Substitutions in a minibinder against a STAS domain-containing protein

The target is a STAS domain-containing protein from Opitutae.

Target sequence: MGINHFPIDDTRRIHFKLHLTSHKLTCRQLFYIAMISTVFTDEILEVTLSVDALDASNATEVKTALQGLSLEGRERVVVDISQVNFIDSSGIGALLFFYKQVDQKLTLRRPTPTVLSVLELLRLHRILEIEPESA

Starting binder: HFQIYLFRLRFPIRDKKGKKAEVIIVVRVQVPEEEELTEEDVEEIKEEVAEEAIEELEENGIEVLELLGSGYEVVNQ

Modelled complex:
Amino acid sequence: MGINHFPIDDTRRIHFKLHLTSHKLTCRQLFYIAMISTVFTDEILEVTLSVDALDASNATEVKTALQGLSLEGRERVVVDISQVNFIDSSGIGALLFFYKQVDQKLTLRRPTPTVLSVLELLRLHRILEIEPESA
Amino acid sequence: HFQIYLFRLRFPIRDKKGKKAEVIIVVRVQVPEEEELTEEDVEEIKEEVAEEAIEELEENGIEVLELLGSGYEVVNQ
């Protein structure tokens, strides 16, 4: 394993206000969460999805977050989905959109049993390479 | 309701072993829809988000070498 990097994936509240000029709105507290972290190695682009579900509520946001990532000469993109506990058709659409974006060179890593069952029910394991959770 | 900003931050880094790598972090920020942010406001938010990301990386033993690039997208609901 190259970099032992924990994605910025916990919920963190930032307690500050954006003090704007007198004719701007004052922002009190911003909530931000890392959605994606990536590590570029020589052969692989490693992506971690830091969302707990991949479904209709966030599929567009996830697509947008992955937008612009490319192989840049690497052999594959590996997407770790171990934090994803639920997936629906919208979430699958987002993954397939990214699969096409990276020229079908996508490996899914460590799907939870629930997510894996959905992928297998839909026969997507025959299209997408899946690395199981290692022991 | 909320307007969703996705900030994309690109950092060349040095890991704990001293090896160079590059990290891209995408951060989701919720802004109430009734707020009208200027470009200056968005830039200020971006700088604060970048500072927090750098602090988090460095707390985990990752040396951030610079902020190579940053941008954002607005996601319409």
């Amino acid at each position: 394993m190259g970099i032992n990097h924990f994605p910025i994936d916990d919920t963190r509240r930032i307690h500050f206000k954006l003090h704007l000029t007198s004719h701007k709105l004052t922002c009190r507290q911003l909530f931000y969460i890392a959605m994606i972290s990536t590590v570029f190695t020589d052969e692989i682009l490693e992506v971690t999805l830091s969302v707990d579900a991949l479904d209709a509520s966030n599929a567009t946001e996830v697509k947008t977050a992955l937008q612009g990532l490319s192989l840049e000469g690497r052999e594959r993109v590996v997407v770790d989905i171990s934090q994803v506990n639920f997936i629906d058709s919208s979430g699958i659409g987002a993954l397939l959109f990214f699969y096409k974006q990276v020229d079908q060179k996508l490996t899914l890593r460590r799907p939870t049993p629930t997510v894996l069952s959905v992928l297998e029910l839909l026969r997507l394991h025959r299209i997408l390479e899946i690395e199981p959770e290692s022991a | 309701h909320f307007q969703i900003y996705l900030f994309r931050l690109r950092f060349p880094i040095r890991d704990k072993k001293g090896k160079k790598a590059e990290v891209i972090i995408v951060v989701r920020v919720q802004v109430p829809e009734e707020e009208e942010l200027t470009e200056e406001d968005v830039e200020e938010i971006k700088e604060e988000v970048a500072e927090e990301a750098i602090e988090e990386l460095e707390e985990n033993g990752i040396e951030v070498l610079e902020l190579l690039g940053s941008g954002y997208e607005v996601v319409n609901q």

All structures and outcomes here are computed predictions, and none has been measured.

Q: What does Glu48→Ile + Glu73→Met do to the starting binder?

A: The pair is predicted to be neutral and is not kept. In the binder's helix, Ile48 packs against target Leu18 and Leu20, where glutamate only grazed Leu18. On strand 3, Met73 rests on target Thr64 as glutamate did. The extra hydrophobic contact brings no evident gain.

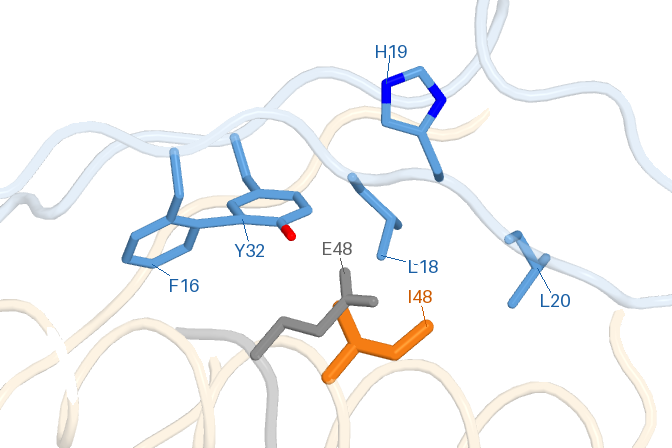
Glu48→Ile near target Leu18 and Leu20, with the old side chain gray, the new one orange and target residues blue. These views use one predicted model apiece and draw its polar contacts as dashes; a bond that most other predictions lack is treated as absent in the text.

Q: How does Arg8→Met + Asp15→Ser + Glu56→Ile compare?

A: It ranks worse and is dropped. On strand 1, Arg8 hydrogen-bonded to the backbone of target Thr64, Ala65 and Gln67, which methionine's side chain cannot do. Ser15 makes little contact, and helix residue Ile56 gains target Phe16 and Leu18. The pose shifts, costing binder Ile4 and Leu6 packing against the target helix.

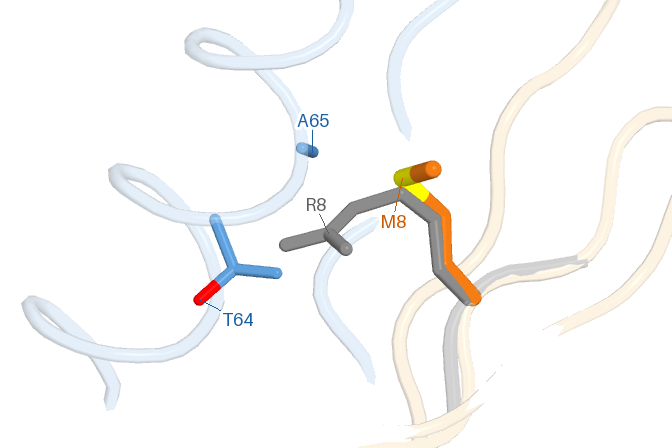
Arg8→Met beside target Thr64 and Ala65.

Q: What about Ala21→Leu + Val23→Gln + Val27→Ile, all on strand 2?

A: Predicted binding is improved, making this the best design so far. Leu21 packs on target Arg12 and Val39, while Gln23 hydrogen-bonds to target Ser37 and also meets Val39. Ile27 keeps the contact with target Tyr32. The longer side chains probably reach surface that the short ones barely touched, though no single substitution can be credited.

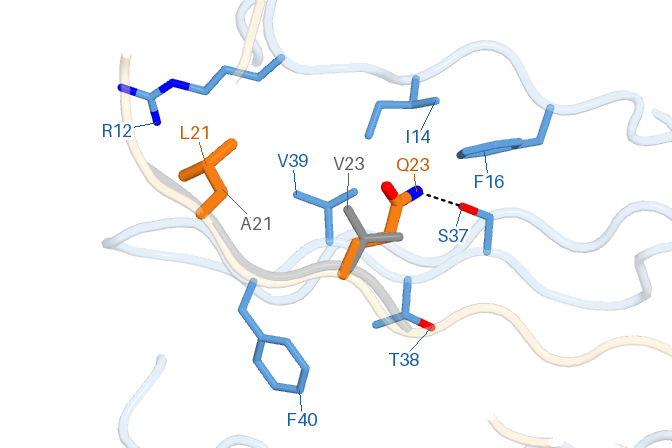
Ala21→Leu and Val23→Gln near target Arg12, Ser37 and Val39.

Q: What follows from Leu21→Gly + Gln23→Glu + Glu36→Tyr?

A: The modelled interaction gets weaker, so the mutant is discarded. Gly21 has no side chain to pack with, Glu23 loses the hydrogen bond to target Ser37, and loop residue Tyr36 finds no steady partner. The pose shifts, plausibly because strand 2 has lost the contacts just gained.

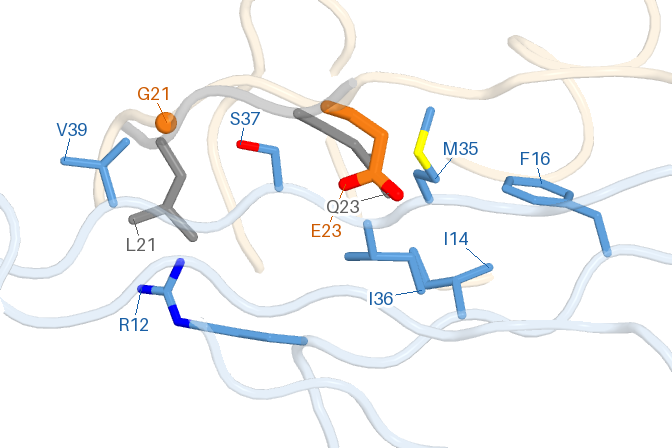
Leu21→Gly and Gln23→Glu near target Arg12, Ser37 and Val39.

Q: How does Leu6→Phe + Glu44→Lys + Asn60→Gly fare?

A: It is a far poorer predicted binder and is rejected. On strand 1, Phe6 retains leucine's contacts with target Glu61, Thr64 and Ala65 and adds Met35, but neighbouring binder Ile4 and Arg8 lose contacts, suggesting crowding. In the binder's helix, Lys44 gives up target Leu25, and Gly60, though outside the interface, may loosen the fold.

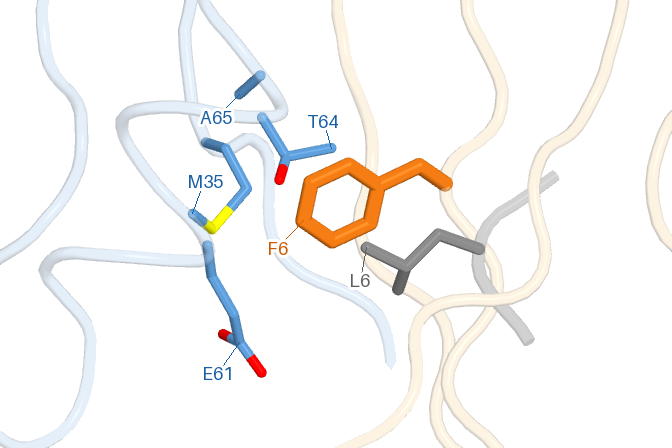
Leu6→Phe among target Met35, Glu61, Thr64 and Ala65.

Q: What is the effect of Val26→Ala + Glu36→Trp + Glu52→Gln?

A: The set is predicted to be strongly deleterious and is abandoned. No reliable complex emerges, so only the old contacts can be read. Glu36 brushed target Arg28, and helix residue Glu52 touched target Leu20. Val26, central in strand 2, paired backbones with target Met35 and Ile36 and packed on Ile36 and Ala65. Shrinking it could leave a cavity.

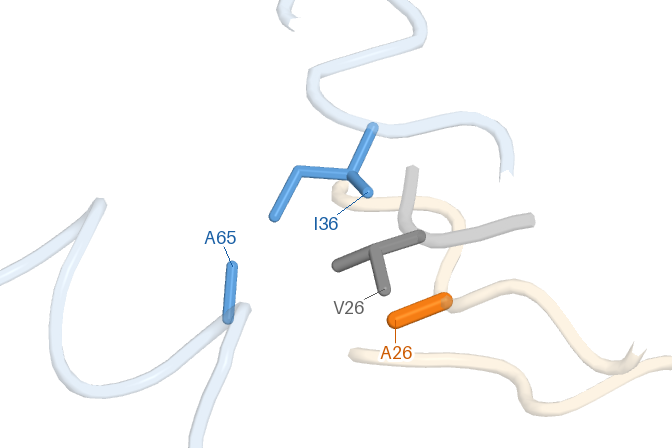
Val26→Ala, laid onto the earlier pose, beside target Ile36 and Ala65.

Q: Where does Arg8→Pro + Lys16→Pro + Asn60→Gln rank?

A: It ranks worse and goes no further. Pro8 touches target Thr64 but lacks arginine's hydrogen bonds, while Pro16, in a loop, and Gln60 make no steady contact. The binder adopts a different pose, perhaps because proline, with no backbone NH, disturbs strand 1.

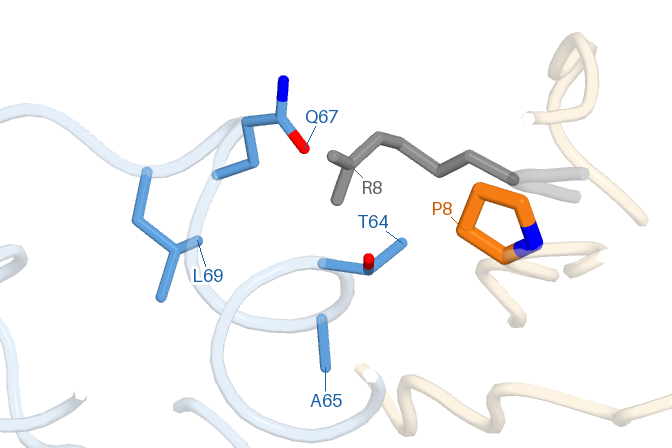
Arg8→Pro near target Thr64, Ala65 and Gln67.

Q: What does Ile45→Val + Glu52→Thr + Glu73→Arg change?

A: Predicted binding is essentially unchanged, and the best design so far stands. In the helix, the shorter Val45 nearly loses target Leu30, and Thr52 trades target Leu20 for Phe16. Arg73 keeps target Thr64 and adds a hydrogen bond to Gln67. Gains and losses may cancel.

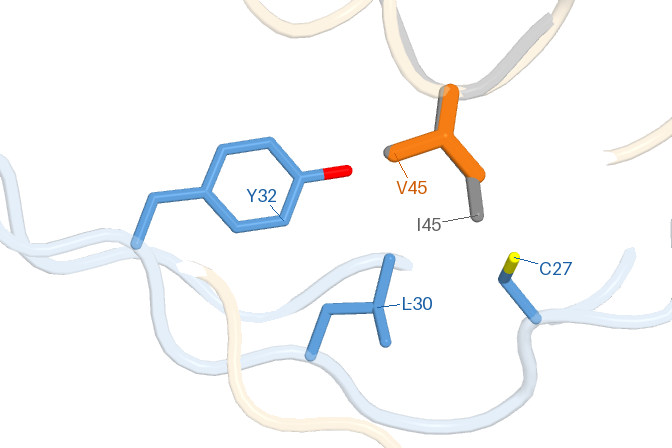
Ile45→Val near target Leu30 and Tyr32.

Q: How does strand 2 respond to Glu22→Asp + Ile25→Glu + Arg28→Leu?

A: Predicted binding is reduced, and the mutant is set aside. Asp22 still pairs with target Phe40, and Glu25 exchanges packing on target Phe16 for a hydrogen bond to Ser37. Leu28 keeps its backbone pairing with target Ile33 but cannot form arginine's salt bridge to Glu61, a likely cost. The pose also shifts.

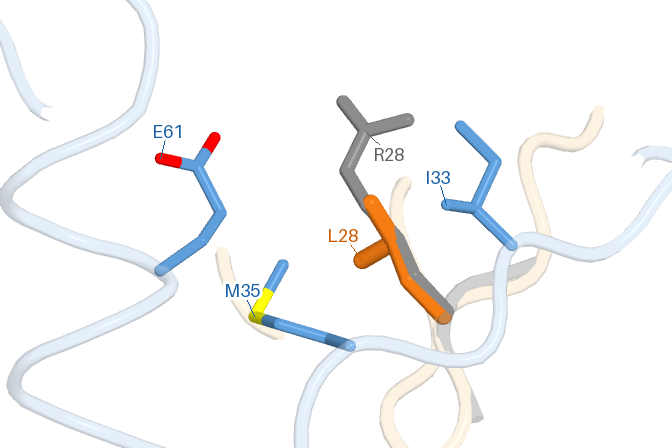
Arg28→Leu beside target Ile33, Met35 and Glu61.

Q: What comes of Gln30→Met + Glu48→Asn + Val49→Ile?

A: This is a poorer predicted binder and is not retained. Met30, on strand 2, preserves backbone pairing with target Phe31, and Ile49, in the helix, still packs on target Tyr32. Asn48 loses glutamate's contact with target Leu25. These small differences do not clearly explain the decline.

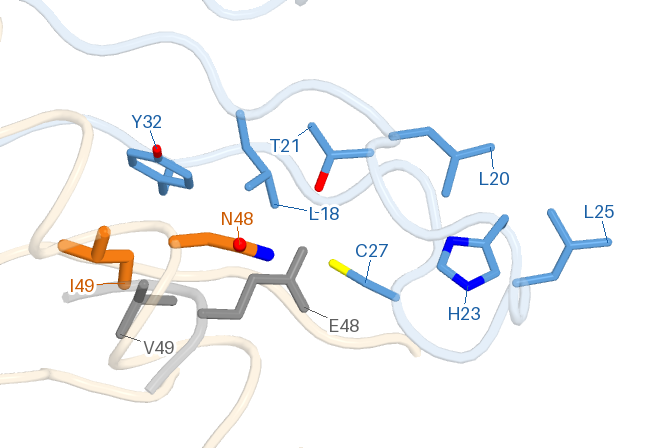
Glu48→Asn and Val49→Ile near target Leu18, Leu25 and Tyr32.

Q: How does Glu22→Arg + Val49→Leu + Glu52→Asp perform?

A: The modelled interaction gets stronger, and this becomes the best design so far. Glu22 sat near the equally negative target Glu72, whereas Arg22 forms a salt bridge with it, despite lying close to target Arg74. Leu49 packs on target Leu25 as well as Tyr32, and Asp52 leaves target Leu20 to hydrogen-bond with Tyr32. Both better charge matching and a closer helix fit may contribute.

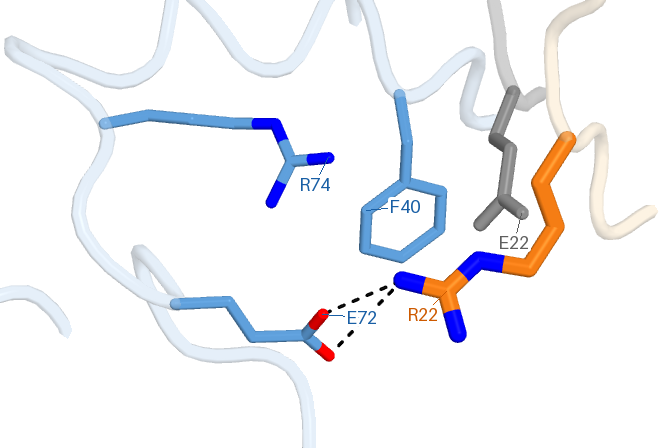
Glu22→Arg near target Phe40, Glu72 and Arg74.

Q: What happens with Lys17→Met + Ala53→Phe + Leu57→Ile?

A: The mutant ranks far worse and is rejected. It yields no dependable pose. Loop residue Lys17 and helix residue Leu57 had no steady target contact, and Ala53 just reached target Leu18. A phenyl ring may not fit there, or the binder's own packing may suffer.

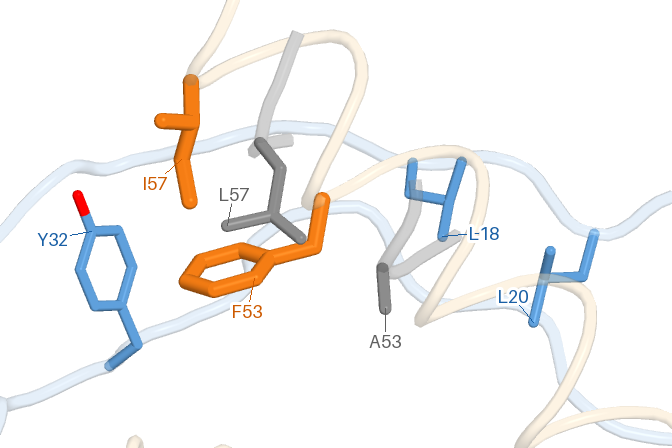
Ala53→Phe and Leu57→Ile, shown with target Leu18, Leu20 and Tyr32.

Q: And Pro12→Glu + Asn60→Gln?

A: The pair is predicted to be beneficial and is carried forward. Position 12 makes no steady contact before or after, and Gln60 only brushes target Ile14. The pose shifts, with binder Ile45 gaining target Leu30 and binder Ile25 and Glu48 losing contacts. The contacts offer no clear explanation, although removing proline may make strand 1 more regular.

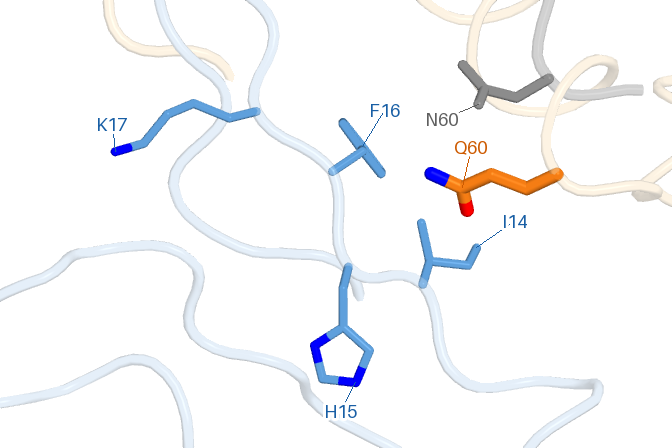
Asn60→Gln near target Ile14 and Phe16.

Q: What is the result of Ile24→His + Arg28→Tyr?

A: The modelled interaction weakens, so neither is kept. On strand 2, His24 maintains isoleucine's contacts with target Thr38 and Phe40. Tyr28 hydrogen-bonds to the backbone of target Glu61 but forfeits the salt bridge, as leucine did. The pose shifts, and binder Ile4 and Leu6 lose packing on the target helix.

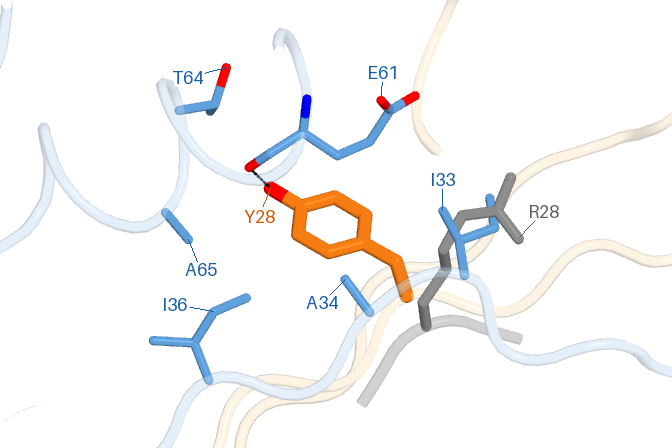
Arg28→Tyr near target Ile33, Ala34 and Glu61.

Q: How does Asp15→Glu + Leu49→Ile + Glu56→Trp rank?

A: It ranks much worse and is dropped. Glu15 stays clear of the target. In the helix, Ile49 moves from target Tyr32 to Leu18, and Trp56 from target Phe16 to Ile14 and Met35. The pose shifts, possibly to accommodate tryptophan, and binder Lys19 loses its salt bridge to target Asp42.

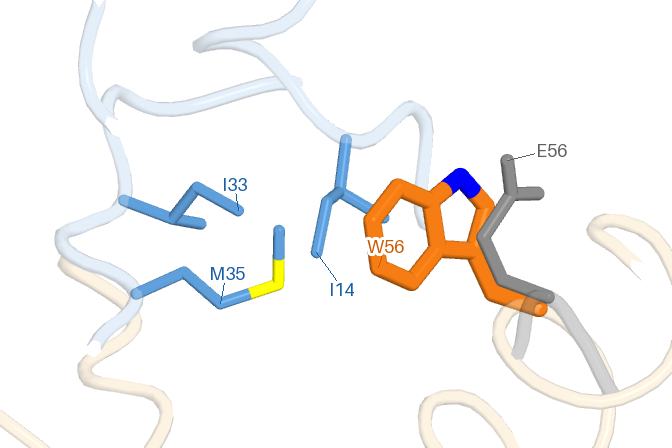
Glu56→Trp near target Ile14, Ile33 and Met35.

Q: What does Gln23→Met + Leu49→Val do?

A: Predicted binding is greatly reduced, and the mutant is discarded. Met23 packs on target Met35, giving up Val39 and the hydrogen bond to Ser37. Val49 loses target Tyr32 as the pose shifts. Valine reached that ring in earlier designs, so the loss may depend on the accompanying substitutions.

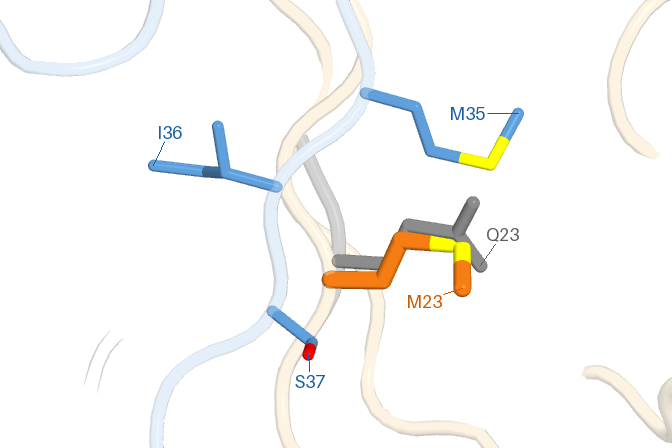
Gln23→Met near target Met35, Ile36 and Ser37.

Q: What about Phe2→Tyr + Arg8→Gln + Glu73→Val?

A: These are predicted to be neutral, leaving the best design so far in place. Position 2, on strand 1, remains out of contact. Gln8 loses the hydrogen bond to the backbone of target Thr64, and Val73 barely reaches that residue. Neither contact appears essential in this design.

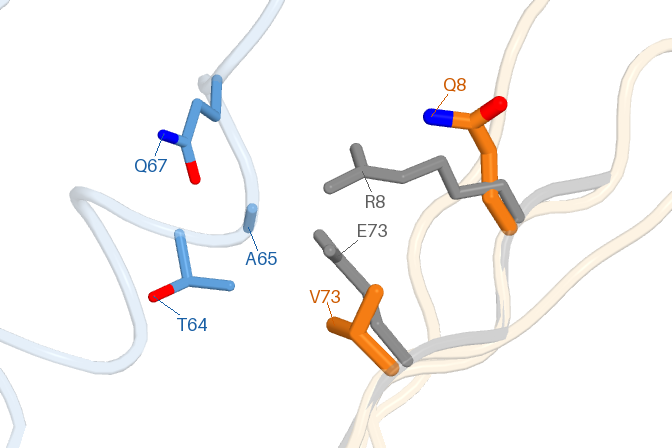
Arg8→Gln and Glu73→Val near target Thr64, Ala65 and Gln67.

The best design overall carries Pro12→Glu + Ala21→Leu + Glu22→Arg + Val23→Gln + Val27→Ile + Val49→Leu + Glu52→Asp + Asn60→Gln. It is a far better predicted binder than the start, with a confidently modelled interface.

Final binder: HFQIYLFRLRFEIRDKKGKKLRQIIVIRVQVPEEEELTEEDVEEIKEELAEDAIEELEEQGIEVLELLGSGYEVVNQ

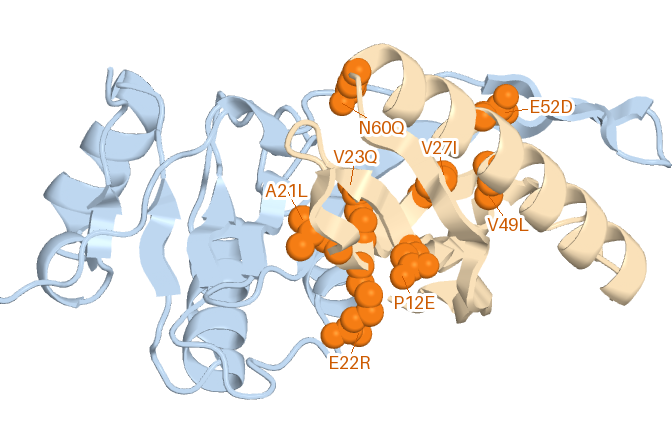
The final complex, with the target pale blue, the binder pale orange and side chains that differ from the start as orange spheres.

The predictions favor a binder whose strand 2 pairs backbones with the target from Phe31 to Phe40. Along that strand they favor leucine at 21 against target Val39, arginine at 22 for Glu72, glutamine at 23 for Ser37, valine at 26 against Ile36 and Ala65, and arginine at 28 for Glu61. On one flank, binder Ile27, Val29 and Leu49 supply hydrophobic packing around target Tyr32, while Asp52 accepts its hydrogen bond. On the other, binder Ile4, Leu6 and Val75 cover the target helix. Binder position 73 tolerates varied side chains.

The predictions disfavor mutants that shrink binder positions 21 or 26, remove the positive charge at 28, replace Gln23 with glutamate or methionine, put proline in strand 1, or place bulky aromatics at 6, 53 or 56. Because substitutions were always tested in combination, each individual preference remains an inference.